This minibinder of 63 residues is designed against peptide-methionine (R)-S-oxide reductase from Rhodobacterales, an enzyme that repairs oxidised methionine. The structures and binding outcomes described here are all computed, and none has been confirmed by experiment.

Target sequence: MEYRPGRRGFLTRMLLAATALPAALVGRAHARPARDFDYEYEVTRTEEEWRALLSDYEFAILRQSGTEWARSSPLWNDYRQGDFSCKGCDLQLYSSDWRVALDKGWVFFAHSLPTAVMTDIDPGNPYGLRREEGTAVVEVHCRRCGSHLGHLLVVEGQLVHCVNGTSLIFAPRTG

Starting design: QYEELAEAMLRFMERNGLEEDYEMLRAGYDSGRMTEAILEPVAEQMARENGYDSVEEMLEEVR

The binder folds as three helices, and its modelled interface centres on one aromatic residue of the target, Trp69. Met13 on helix 1 reaches it, as do Asp21, Met24 and Leu25 on helix 2, Met34 in the following loop, and Val42 and Gln45 on helix 3. Met24 also touches the target's Thr67 and Trp106, while Gln45 touches Ser72 and hydrogen-bonds to the backbone of Ala70. Beside this cluster, the binder's Ile38 rests against the target's Tyr57, Ala60 and Gly66, with Ala37 against Asp56 and Pro41 against Tyr57. Arg33, in the loop, forms a salt bridge with the target's Asp122 and contacts Pro126.

## Positions 13, 21 and 45

The first variant changes methionine 13 to glycine, aspartate 21 to tryptophan and glutamine 45 to tyrosine. It ranks worse than the starting design, which remains the incumbent. All three original residues contact the target's Trp69, and Gln45 also hydrogen-bonds to the backbone of Ala70. The model does not place the new side chains reliably, so their contacts cannot be read. Glycine has no side chain to offer Trp69, which may contribute, but the three effects cannot be separated.

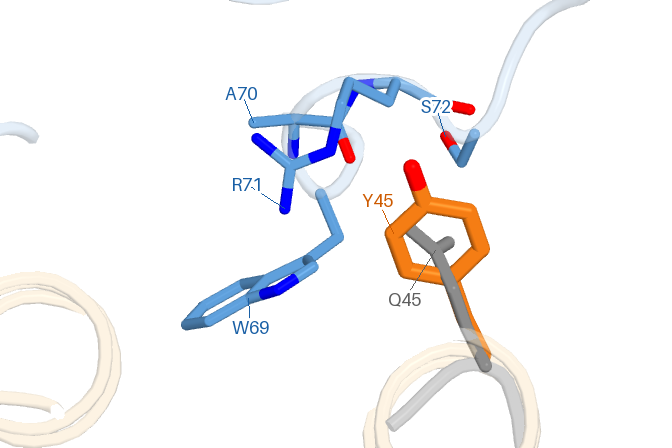
Close-up of glutamine 45 to tyrosine, old side chain gray and new one orange, near the target's Trp69, Ala70, Arg71 and Ser72 in blue, with the variant laid onto the earlier design's pose. These views use one predicted model apiece and draw its polar contacts as dashes; some don't hold up in repeat predictions, and the text doesn't count them.

## Positions 20, 21 and 23

Here glutamate 20 becomes aspartate, aspartate 21 becomes proline and glutamate 23 becomes lysine, all on helix 2. The variant is predicted to bind more weakly, and none of the substitutions is kept. Of the original residues, Asp21 contacts the target's Trp69, Glu23 only grazes Gly128, and Glu20 has no lasting contact. The new interface is not resolved with confidence. Proline generally disfavours the interior of a helix, so it is a plausible contributor, though not an isolated one.

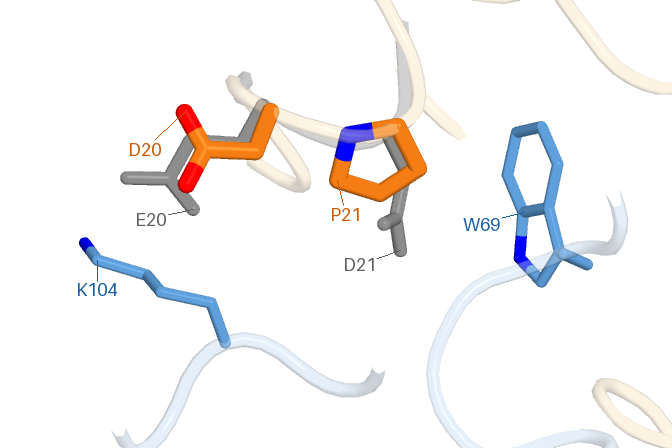
Close-up of glutamate 20 to aspartate and aspartate 21 to proline near the target's Trp69 and Lys104, with the variant laid onto the earlier design's pose.

## Positions 20, 24 and 34

This variant combines glutamate 20 to alanine, methionine 24 to tryptophan and methionine 34 to leucine. It ranks worse, leaving the incumbent unchanged. Met24 matters most among the old contacts, touching the target's Thr67, Trp69 and Trp106, while Met34 adds to the packing on Trp69. No dependable placement is available for the replacements. Tryptophan is much bulkier than methionine and may not fit between these neighbours, but the combination leaves that unproven.

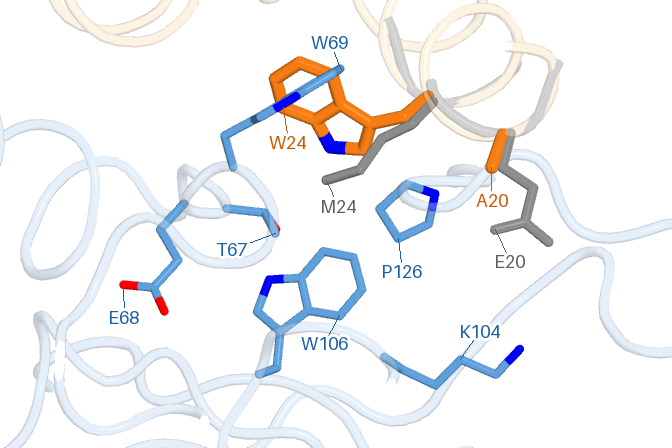
Close-up of methionine 24 to tryptophan and glutamate 20 to alanine near the target's Thr67, Glu68, Trp69, Lys104, Trp106 and Pro126, with the variant laid onto the earlier design's pose.

## Position 28

A single substitution, glycine 28 to glutamine, is predicted to strengthen binding, and it is carried forward in a new incumbent. Glycine 28, near the end of helix 2, makes no steady contact with the target. The glutamine side chain hydrogen-bonds to the backbone of the target's Pro126. The likely benefit is that a polar side chain now reaches a polar backbone group where the binder previously offered nothing.

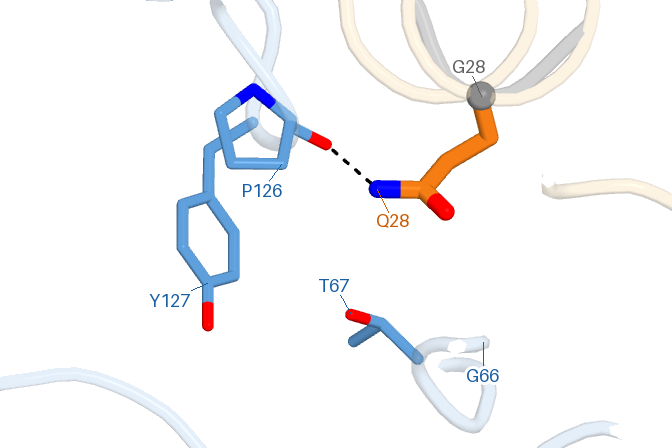
Close-up of glycine 28 to glutamine near the target's Gly66, Thr67, Pro126 and Tyr127, with the old binder laid onto the new pose.

## Position 25

Leucine 25 to alanine, made alone, ranks worse, so leucine stays. Both residues pack against the target's Trp69, which means the partner is the same before and after. What differs is size: alanine probably covers less of the large indole surface than leucine does. The contact survives in name but is presumably thinner.

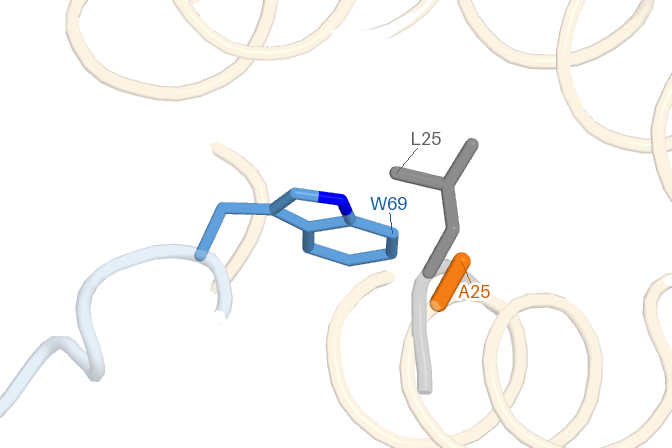
Close-up of leucine 25 to alanine beside the target's Trp69.

## Position 5

Leucine 5 to aspartate, on helix 1, ranks far worse than the incumbent and is dropped. Leucine 5 has no steady contact with the target, so a lost interface contact does not explain the result, and the variant has no trustworthy pose to consult. One possibility is that a negative charge in place of a nonpolar side chain disturbs the binder itself.

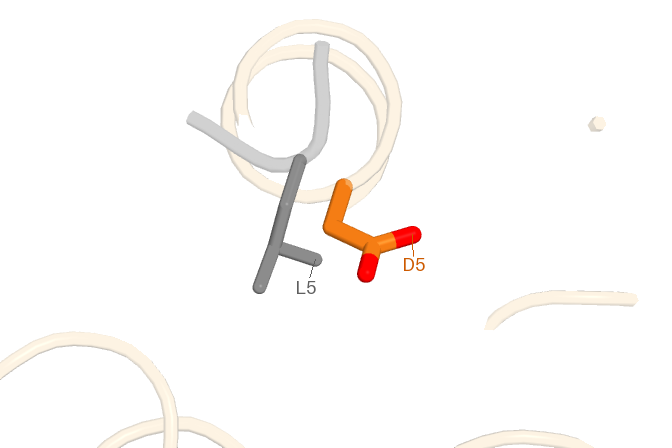
Close-up of leucine 5 to aspartate, where no target residue is close enough to be drawn.

## Position 45 alone

Glutamine 45 to phenylalanine, as the sole substitution, is predicted to weaken binding, and glutamine is retained. Phenylalanine still packs on the target's Trp69 and Ser72 and adds Arg71, but the hydrogen bond to the Ala70 backbone disappears. The pose also shifts: the binder's Met34 packs more firmly on Trp69, while Glu49 loses its salt bridge with the target's Arg71. The extra aromatic contact perhaps does not repay those polar losses in this setting.

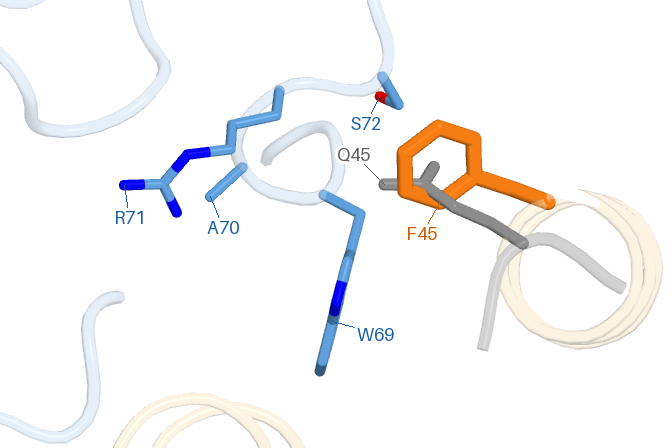
Close-up of glutamine 45 to phenylalanine near the target's Trp69, Ala70, Arg71 and Ser72.

## Positions 20, 38 and 49

Glutamate 20 to leucine, isoleucine 38 to glutamate and glutamate 49 to methionine are combined here. This variant ranks far worse, and the incumbent stands. In the incumbent, Ile38 packs on the target's Tyr57, Ala60 and Gly66, and Glu49 pairs with Arg71. The variant's own contacts cannot be modelled with confidence. A charged side chain is poorly matched to the largely nonpolar surroundings of position 38, and methionine cannot replace the salt bridge at 49; either could contribute.

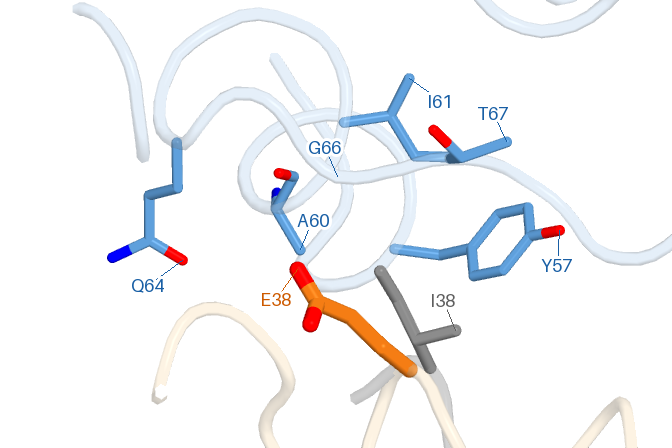
Close-up of isoleucine 38 to glutamate near the target's Tyr57, Ala60, Ile61, Gln64, Gly66 and Thr67, with the variant laid onto the earlier design's pose.

## Position 24 to glutamine

Methionine 24 to glutamine, on its own, is predicted to bind more weakly, so methionine remains. The new side chain keeps contact with the target's Trp69 and Trp106 and gains a hydrogen bond to the backbone of Ala70, but gives up Thr67. Meanwhile the pose moves, and three polar links vanish: Gln28 to the Pro126 backbone, Gln45 to the Ala70 backbone, and Glu49 to Arg71. One hydrogen bond gained probably does not offset that wider loss.

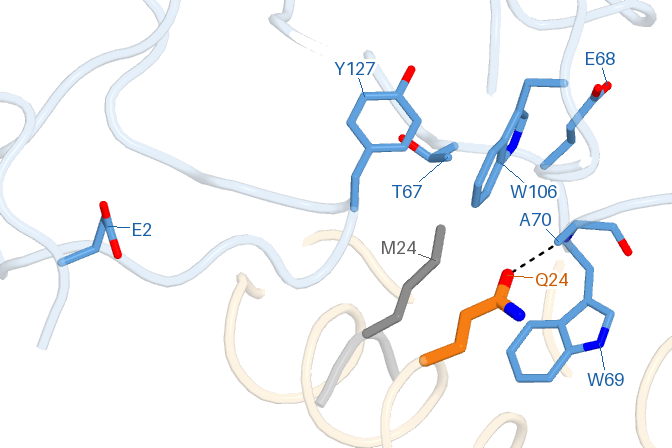
Close-up of methionine 24 to glutamine near the target's Glu2, Thr67, Glu68, Trp69, Ala70, Trp106 and Tyr127.

## Position 37

Alanine 37 to methionine, a single substitution at the start of helix 3, ranks far worse and is not kept. Alanine 37 sits against the target's Asp56. The model offers no reliable view of methionine there, so the cause is open. The longer side chain may simply be too large for a spot that a small residue fills.

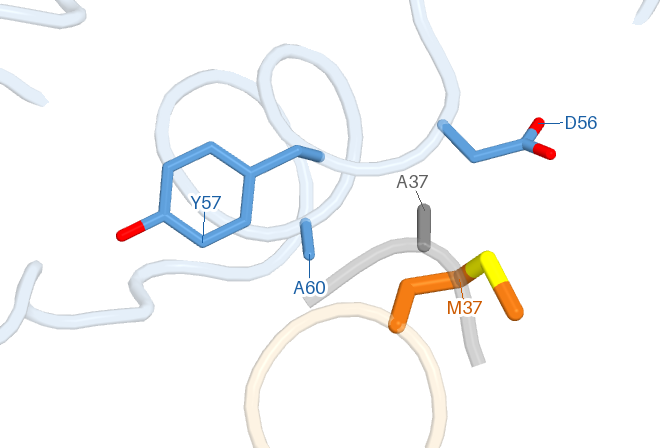
Close-up of alanine 37 to methionine near the target's Asp56, Tyr57 and Ala60.

## Position 24 to tyrosine

With methionine 24 to tyrosine as its only substitution, this variant ranks far worse, and methionine holds its place again. The original side chain touches the target's Thr67, Trp69 and Trp106. Tyrosine's contacts are not resolved well enough to compare. Its rigid ring may adapt less easily than flexible methionine to these three neighbours.

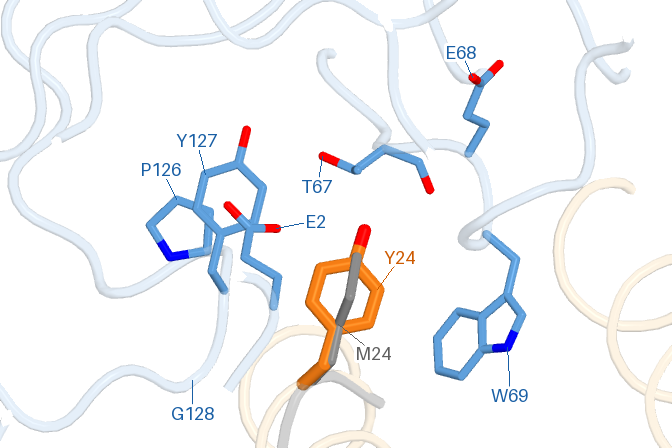
Close-up of methionine 24 to tyrosine near the target's Glu2, Thr67, Glu68, Trp69, Pro126, Tyr127 and Gly128, with the variant laid onto the earlier design's pose.

## Positions 23, 34 and 42

Glutamate 23 to asparagine, methionine 34 to phenylalanine and valine 42 to leucine come together in this variant, which ranks worse and leaves the incumbent in place. Asparagine 23 touches the target's Gly128 only lightly, where glutamate packed against it. Phenylalanine 34 loses even the faint contact methionine had with Trp69, while leucine 42 keeps the packing that valine made there. The pose shifts as well. Weaker contacts at 23 and 34 fit the result, without showing which matters.

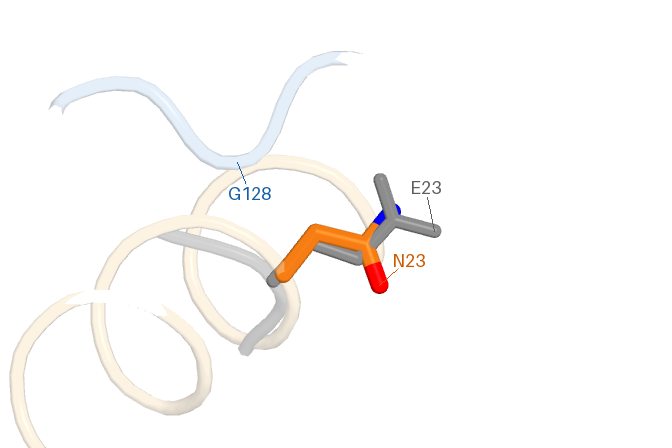
Close-up of glutamate 23 to asparagine near the target's Gly128, with the old binder laid onto the new pose.

## Position 38 alone

Isoleucine 38 to glycine is tested singly and is predicted to weaken binding by a large margin; isoleucine is kept. That side chain packs on the target's Tyr57, Ala60 and Gly66. Although the variant has no confident placement, glycine has no side chain with which to make those contacts, and losing that nonpolar packing is the likely reason.

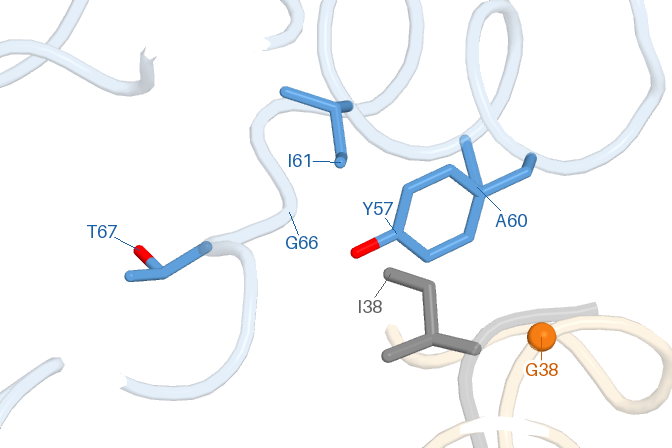
Close-up of isoleucine 38 to glycine near the target's Tyr57, Ala60, Ile61, Gly66 and Thr67, with the variant laid onto the earlier design's pose.

## Positions 19, 20 and 37

This variant carries glutamate 19 to aspartate, glutamate 20 to tryptophan and alanine 37 to lysine. It ranks far worse, and all three substitutions are discarded. Neither glutamate has a steady contact with the target, whereas alanine 37 packs on Asp56. Lysine might be expected to suit that negative charge, yet any such attraction does not rescue the variant. With no dependable pose, the contacts do not say why.

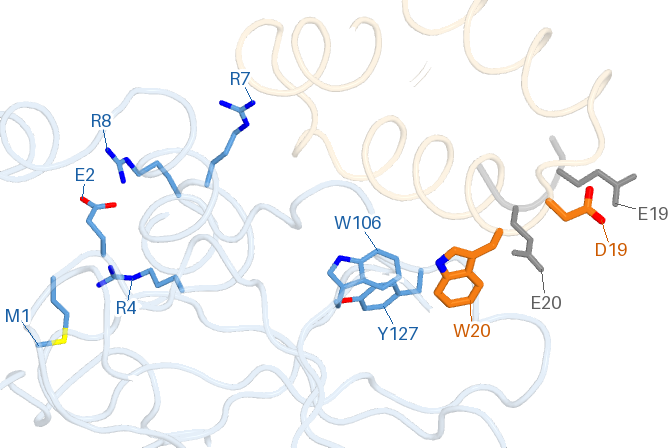
Close-up of glutamate 20 to tryptophan and glutamate 19 to aspartate near the target's Met1, Glu2, Arg4, Arg7, Arg8, Trp106 and Tyr127.

## Positions 21, 25, 41 and 45

Four substitutions arrive together: aspartate 21 to glutamate, leucine 25 to phenylalanine, proline 41 to phenylalanine and glutamine 45 to phenylalanine. The variant ranks far better, and all four join glutamine 28 in the new incumbent. Residues 21, 25 and 45 still pack on the target's Trp69, and phenylalanine 41 adds Ser72 to its contact with Tyr57. The shifted pose costs Met13 its contact with Trp69, Gln45 its hydrogen bond and Glu49 its salt bridge. More aromatic surface around Trp69 and Tyr57 may outweigh these losses, but no single substitution can take the credit; phenylalanine 45 alone ranked worse earlier.

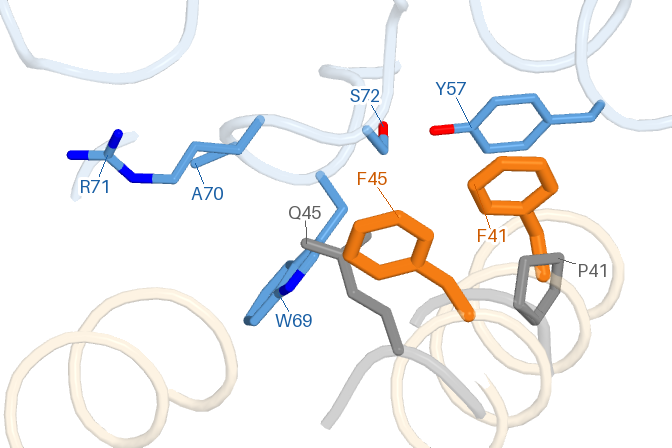
Close-up of glutamine 45 to phenylalanine and proline 41 to phenylalanine near the target's Tyr57, Trp69, Ala70, Arg71 and Ser72.

## Positions 21, 28 and 41

Glutamate 21 returns to aspartate, glutamine 28 becomes methionine, and phenylalanine 41 returns to proline. The variant ranks far worse, so the incumbent keeps its residues. Some contacts actually improve: aspartate 21 gains a salt bridge with the target's Arg71, methionine 28 packs on Trp69, and the binder's Phe45 reaches Arg71. Against this, proline 41 no longer touches Ser72, and Ile38 loses Gly66. Loss of the aromatic ring at 41 is one plausible contributor to the decline.

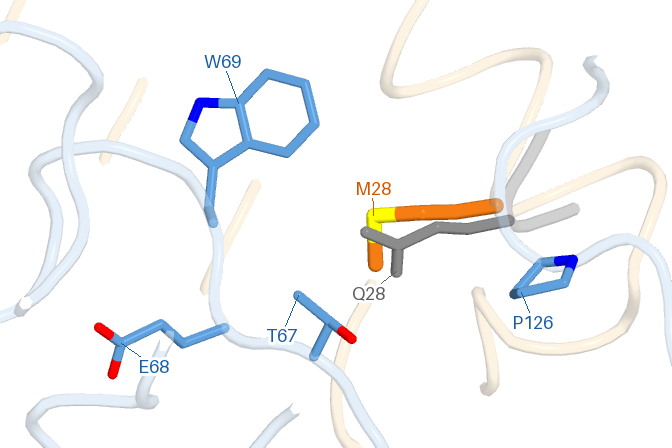
Close-up of glutamine 28 to methionine near the target's Thr67, Glu68, Trp69 and Pro126.

## Positions 21, 42 and 45

Glutamate 21 to asparagine, valine 42 to isoleucine and phenylalanine 45 to serine make up this variant, which is predicted to bind far more weakly and is set aside. Asparagine 21 and isoleucine 42 both still pack on the target's Trp69. Serine 45, by contrast, has no steady target contact, where phenylalanine met Trp69 and Ser72. Gln28 gains a hydrogen bond to the backbone of Thr67, evidently without compensating. The small, polar serine is the clearest loss, though it is not isolated.

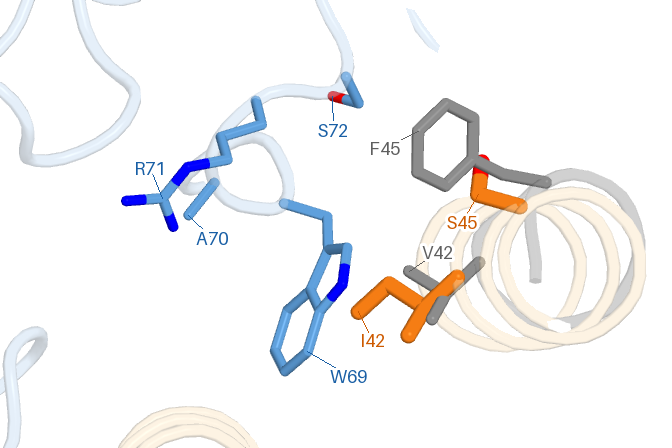
Close-up of phenylalanine 45 to serine and valine 42 to isoleucine near the target's Trp69, Ala70, Arg71 and Ser72.

## Positions 33, 37, 38 and 42

This variant joins arginine 33 to histidine, alanine 37 to serine, isoleucine 38 to leucine and valine 42 to proline. It ranks far worse, and the incumbent is unchanged. The substitutions touch four contacts at once: Arg33 with the target's Asp122, Ala37 with Asp56, Ile38 with Tyr57, Ala60 and Gly66, and Val42 with Trp69. The new pose is too uncertain to interpret. Histidine is less dependably positive than arginine, which could weaken the salt bridge, but the other changes may matter as much.

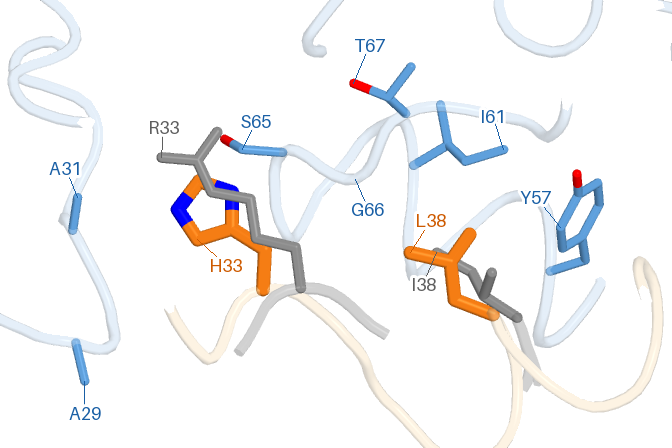
Close-up of isoleucine 38 to leucine and arginine 33 to histidine near the target's Ala29, Ala31, Tyr57, Ile61, Ser65, Gly66 and Thr67.

## Positions 13, 24 and 46

Methionine 13 to phenylalanine, methionine 24 to glutamine and methionine 46 to valine are made together. The variant ranks better, and all three are carried forward. Phenylalanine 13 restores packing on the target's Trp69 from helix 1, and valine 46 turns a faint touch on Trp69 into firm packing. Glutamine 24 keeps Trp69 and Trp106 while adding Ala70, including a hydrogen bond to its backbone. These gains fit the improvement, but they arrive as a set; glutamine 24 alone ranked worse in an earlier background.

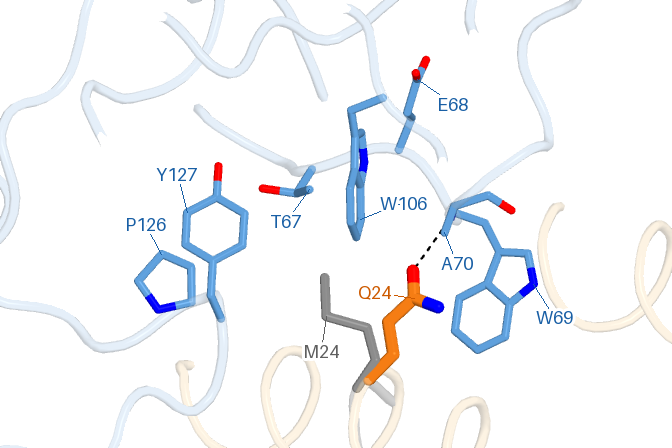
Close-up of methionine 24 to glutamine near the target's Thr67, Glu68, Trp69, Ala70, Trp106, Pro126 and Tyr127.

## The final design

This last variant is the overall best, and it ranks far better than the starting design. It differs from the start at positions 13, 21, 24, 25, 28, 41, 45 and 46, and its modelled interface is confident.

Final design: QYEELAEAMLRFFERNGLEEEYEQFRAQYDSGRMTEAILEFVAEFVARENGYDSVEEMLEEVR

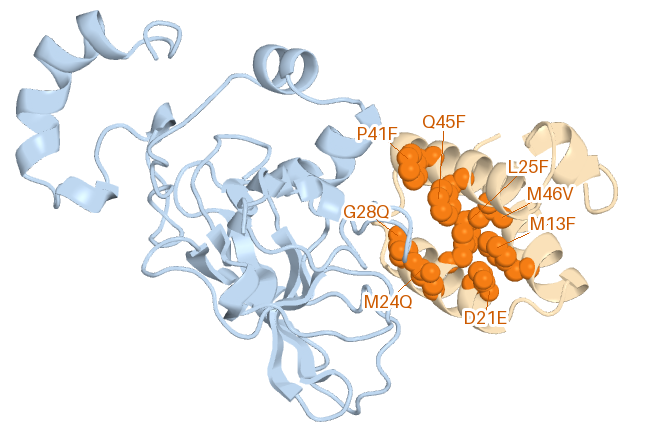
The whole final complex, target pale blue and binder pale orange, with the side chains that differ from the starting design as orange spheres.

## What this target wants from a binder

The predictions favor a binder that surrounds the target's Trp69 with side chains from all three helices. In the final design, phenylalanines 13, 25 and 45 and valines 42 and 46 supply nonpolar contact, joined by glutamate 21 and glutamine 24. At position 25, shrinking leucine to alanine hurts on its own. The benefit of phenylalanine at 13, 25, 41 and 45 is seen only in combinations, and at 45 it depends on its surroundings.

Isoleucine 38 is the anchor against the target's Tyr57, Ala60 and Gly66. Glycine there is clearly unfavorable; glutamate and leucine appear only in far worse combinations. Next to it, position 37 favors small alanine over methionine, and phenylalanine 41 extends the contact to Tyr57 and Ser72.

Polar side chains help where they have a partner. Glutamine 28 improves the starting design by itself, glutamine 24 can reach the Ala70 backbone but pays off only within the final set, and arginine 33 pairs with the target's Asp122, a contact worth keeping.

The predictions advise against tyrosine at 24 and aspartate at 5, the latter for reasons the interface does not reveal. Proline at 21 or 42 and serine at 45 also look risky, but each was tested only alongside other changes.